# Editing an antibody against a Sel1 repeat protein

The target, a Sel1 repeat protein from Bacteroidales: MIIETSKAYGITVGRCKSRLFNLIKNTDTDSEAAFTLGMMYLKGLNVEQNTHKAMFYLNQARSLGHDKADITFAYLYKYGAPDLEKDPLEAAEFFRCAALFSKDEFKELAFVDEDALWEAFNLFLYGGESREPLCVRSALSVLSDLREKRSPYALYLTGEIYHKGLYGEDIDLEVAYSFYQEAADLGCEEAEEVLNLKPSDSIRHCK

The starting antibody Fv: VH: EVQLVQSGPELKKPGASVKVSCKASGYIFRKFAINWVRQAPGQGLEWMGWIRAVTGRPTYADDFKGRFVFSLDTSVSTAYLQISSLKAEDTAVYYCERDPGLANWGQGTLVTVSS VL: DIQVTQSPSSLSASVGDRVTITCITSTDVHQFFNWYQQKPGKVPKLLISGNVLLRPGVPSRFSGSGSGTDFTLTISSLQPEDVATYYCLQNYYKTYTFGQGTKVEIK

The site is mostly helical. The heavy chain meets target R62, D70, E93, R96 and the strand residue L100, while the light chain lies along target H52 to Y57 and reaches loop residue D28. Antibody residues are labelled heavy or light and numbered sequentially along each chain. All structures and binding changes here come from computation, not laboratory measurement.

## Round 1: light L53I

Light L53, in CDR-L2, rests against target F56 and Y57. How does isoleucine affect the predicted favourability of binding?

Result: It is essentially unaffected, and the edit is dropped. Light I53 keeps F56 but loses Y57, and light Q31 slips off F56. These contacts appear dispensable.

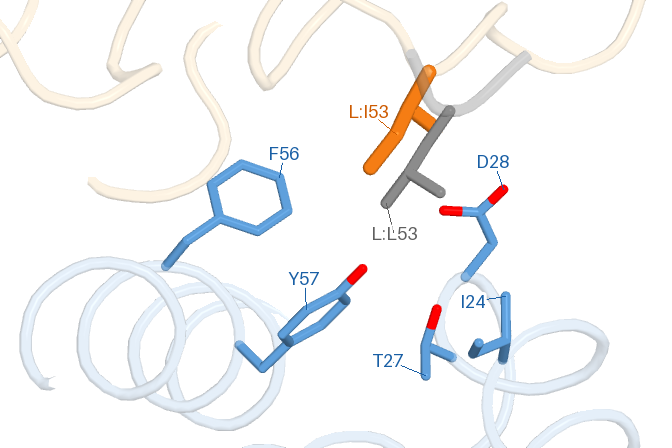
Light L53I near target F56 and Y57, with the old side chain gray, the new one orange and target residues blue. Only one of the repeated predictions is pictured each time, with dashes for its possible hydrogen bonds; the text follows the consensus of the predictions, so the two can differ.

## Round 2: light P56K

Light P56, in CDR-L2, touches target D28. Which is predicted to bind more tightly, the variant or the best design so far?

Result: Neither, so proline stays. The lysine hydrogen-bonds to D28 through backbone and forms no salt bridge, so its charge probably adds little.

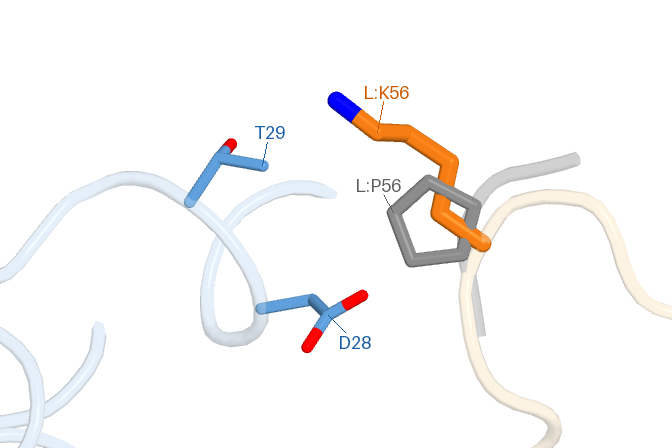
Light P56K near target D28 and T29.

## Round 3: heavy R57H

Heavy R57, in CDR-H2, forms a salt bridge with target E93. Would histidine be a step backward for predicted binding?

Result: No, more like standing still, and arginine stays. Histidine lies against E93 and hydrogen-bonds to it and target S138, which may offset the lost bridge.

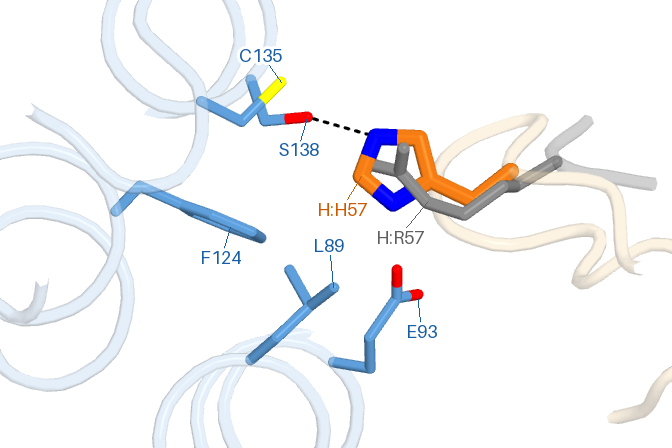
Heavy R57H near target E93 and S138.

## Round 4: heavy K31I

Heavy K31, in CDR-H1, forms a salt bridge with target D70, lies against C97 and L100, and hydrogen-bonds to the L100 backbone. Does isoleucine make the modelled antibody stickier?

Result: No, far less sticky, and the edit is rejected. No reliable bound structure emerges. A short hydrocarbon cannot pair with D70, which likely explains the loss.

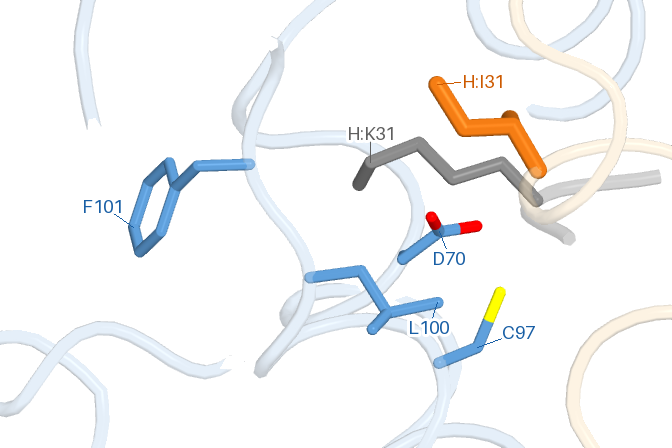
Heavy K31I laid onto the earlier design's pose, near target D70, C97 and L100.

## Round 5: heavy T55K

Heavy T55, in CDR-H2, hydrogen-bonds to target E93 and nestles against it and R96. Claim: the lysine variant and the best design so far have similar predicted affinity. True or false?

Result: False; the variant is predicted to bind far worse and is discarded. Lysine touches E93 but makes neither a hydrogen bond nor a salt bridge, and loses R96. A long, positive side chain may fit poorly beside that arginine.

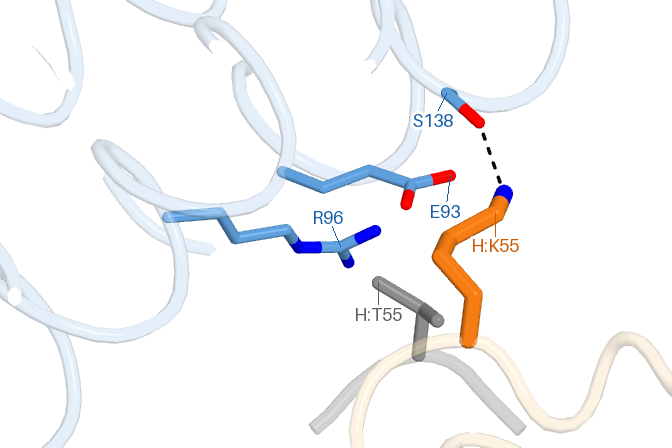
Heavy T55K near target E93 and R96.

## Round 6: heavy R30L + heavy K31V + light F32T

In CDR-H1, heavy R30 touches target L100 and heavy K31 pairs with target D70. Light F32, in CDR-L1, covers target M55 and F56. Does this combination tend to improve or spoil predicted binding?

Result: It spoils it badly, leaving no trustworthy pose, and is rejected. Removing the lysine is a suspect, given round 4, but the edits cannot be separated here.

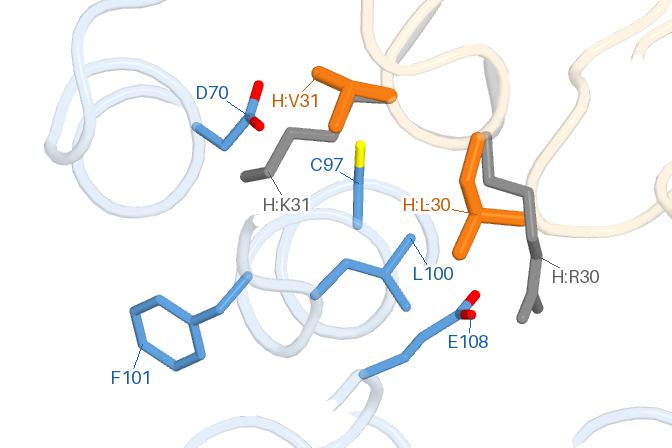
Heavy R30L + heavy K31V laid onto the earlier design's pose, near target D70 and L100.

## Round 7: heavy V54I

Heavy V54, in CDR-H2, sits on target R96 and C97. How does isoleucine affect the computed favourability of binding?

Result: It goes up, making this the best design so far. Isoleucine keeps those contacts and reaches target L100, so its extra carbon probably fills a nonpolar space. Heavy T55 loses its hydrogen bond to target E93, suggesting that this loss alone does not explain round 5.

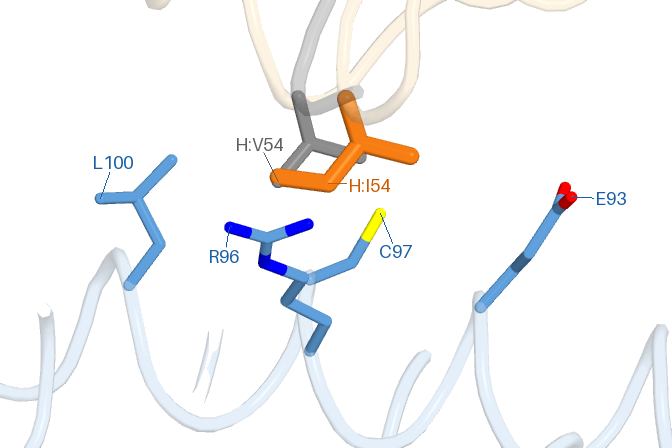
Heavy V54I near target R96, C97 and L100.

## Round 8: light L53I

Light L53 still contacts target F56 and Y57. With heavy I54 in place, which has the tighter predicted binding, this variant or the best design so far?

Result: They look equivalent, so leucine remains. Isoleucine again keeps only F56, suggesting that either shape serves.

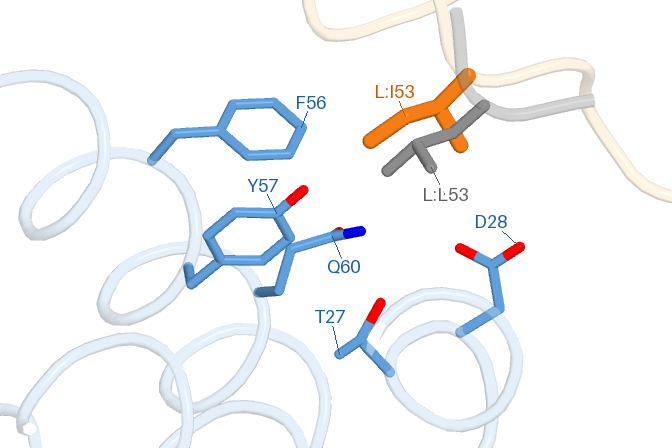
Light L53I near target F56, Y57 and Q60.

## Round 9: heavy K31M

Heavy K31 retains its salt bridge to target D70. Would methionine be a step backward?

Result: Yes, predicted binding worsens sharply, with no dependable pose, and lysine stays. Methionine is similarly long and flexible but uncharged, so the positive charge is probably what matters.

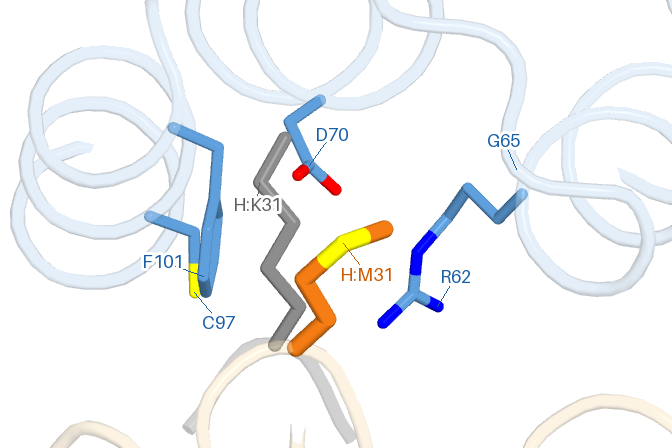
Heavy K31M laid onto the earlier design's pose, near target R62, D70 and C97.

## Round 10: heavy I28P

Heavy I28, in CDR-H1, leans on target F101. Is proline expected to make the antibody stickier?

Result: No, about equally sticky, and isoleucine stays. Proline touches target L109 instead, apparently trading one hydrophobic contact for another.

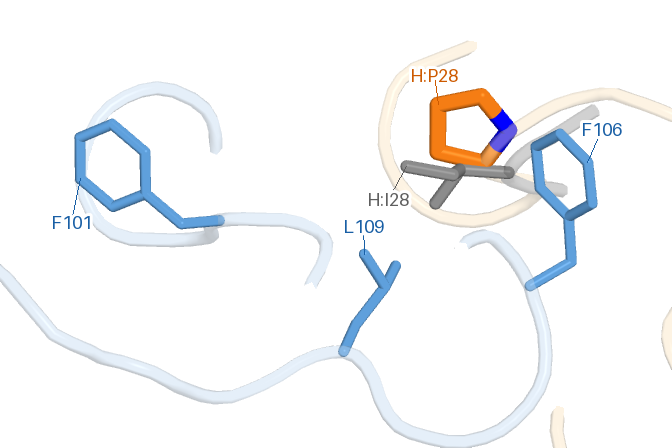
Heavy I28P near target F101, F106 and L109.

## Round 11: light L54A

Light L54, in CDR-L2, only grazes target D28. Claim: alanine leaves predicted binding about the same. True or false?

Result: True, and the edit is not kept. Alanine is just as peripheral, which probably explains the tie. Elsewhere, light Q31 shifts from target K53 to Y57, and light Y93 leaves target Y77.

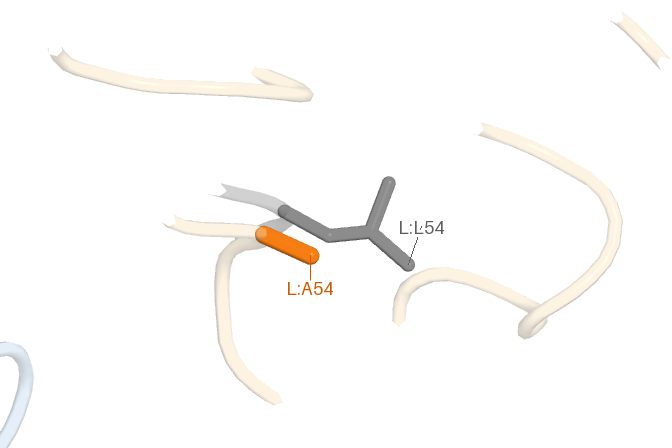
Light L54A, with no target residue close enough to be drawn.

## Round 12: heavy R30L

Heavy R30 rests on target L100, its positive charge close to target R96. Does leucine tend to improve or spoil modelled binding?

Result: It improves it, and the variant becomes the best design so far. Leucine keeps the L100 contact while presumably relieving repulsion. Heavy I54 now also touches target E93, and heavy R52 meets target F94, though it nears the like-charged R62. This edit was therefore probably not the problem in round 6.

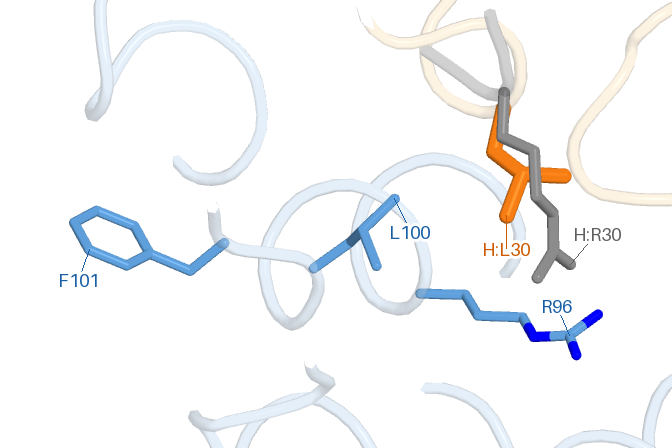
Heavy R30L near target R96, L100 and F101.

## Round 13: heavy I54K

Heavy I54 fits against target E93, R96 and C97, with a backbone hydrogen bond to R96. What does lysine do to the predicted favourability of binding?

Result: It falls steeply, so isoleucine stays. Lysine touches target L100 and forms a salt bridge with D145, but gives up the earlier contacts and brings positive charge near R96. Repulsion and poorer packing likely outweigh the new bridge.

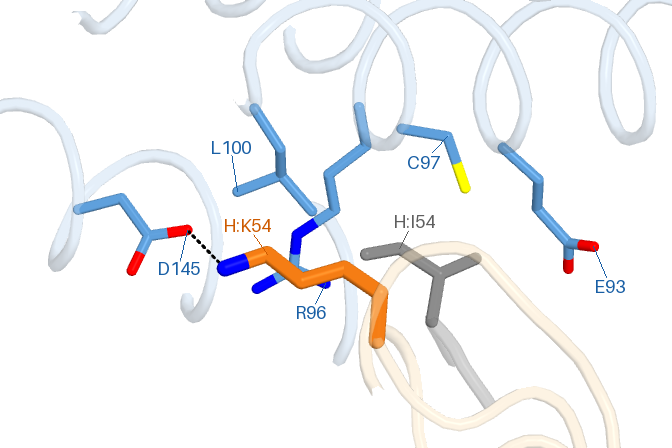
Heavy I54K near target R96, L100 and D145.

## Round 14: heavy G101T + light Q31E + light L53H

Heavy G101, in CDR-H3, just brushes target S63. Light Q31, in CDR-L1, and light L53 both touch target F56. Which is predicted to bind more tightly, the variant or the best design so far?

Result: The variant, and all three edits carry forward. Heavy T101 meets target Q60. Light E31 lies against target H52 and forms a salt bridge with K53. Light H53 keeps target F56 and hydrogen-bonds to D28. These gains plausibly outweigh heavy P100 leaving target S63 and light F32 leaving F56, but no single edit can be credited.

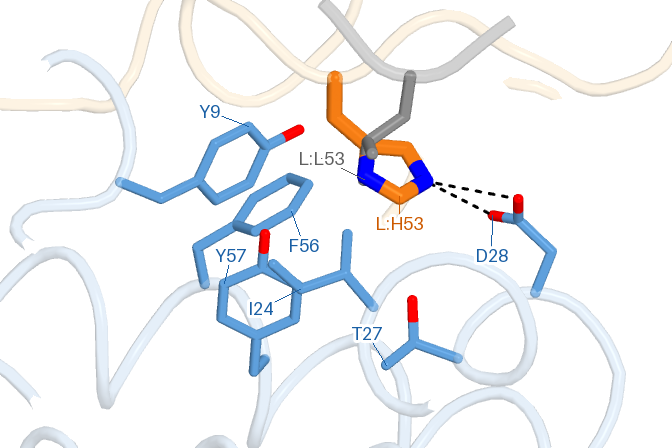
Light L53H near target D28, F56 and Y57.

## Round 15: light Y93V

Light Y93, in CDR-L3, contacts target Y77 and E90 and hydrogen-bonds to D87. Would valine set predicted binding back?

Result: No, it holds steady, and tyrosine is retained. Valine makes only glancing contact with Y77. The lost contacts do not explain the tie.

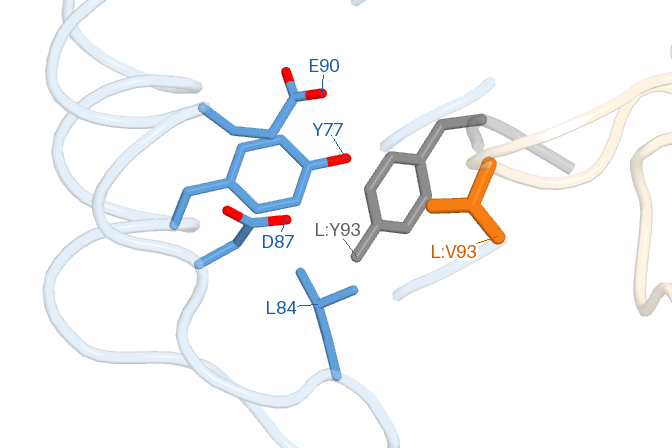
Light Y93V near target Y77, D87 and E90.

## The final design

The best design overall comes from round 14 and carries heavy R30L + heavy V54I + heavy G101T + light Q31E + light L53H. It has a confidently modelled interface and is predicted to bind far better than the start.

Its sequence: VH: EVQLVQSGPELKKPGASVKVSCKASGYIFLKFAINWVRQAPGQGLEWMGWIRAITGRPTYADDFKGRFVFSLDTSVSTAYLQISSLKAEDTAVYYCERDPTLANWGQGTLVTVSS VL: DIQVTQSPSSLSASVGDRVTITCITSTDVHEFFNWYQQKPGKVPKLLISGNVHLRPGVPSRFSGSGSGTDFTLTISSLQPEDVATYYCLQNYYKTYTFGQGTKVEIK

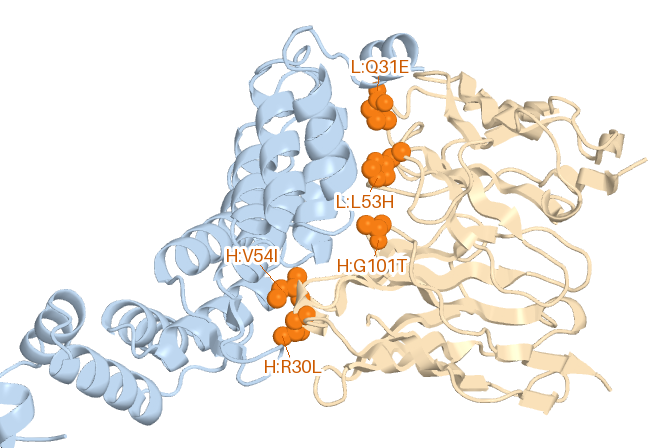
The final complex, target pale blue and antibody pale orange, with side chains that differ from the start as orange spheres.

## What this target wants

The predictions favour an interface carried by CDR-H1 and CDR-H2. Heavy 31 needs its lysine facing target D70. Around target R96, C97 and L100, hydrophobic side chains do best: leucine at heavy 30 and isoleucine at heavy 54. Heavy 55 prefers small, polar threonine to lysine, while heavy 57 accepts arginine or histidine against target E93.

As a set, the predictions also favour threonine at heavy 101 against target Q60, glutamate at light 31 facing target K53, and histidine at light 53 beside target D28 and F56. Heavy 28 and light 54, 56 and 93 tolerate the edits tried.

Above all, they argue against removing the charge at heavy 31 or placing positive side chains near target R96 at heavy 30, 54 or 55.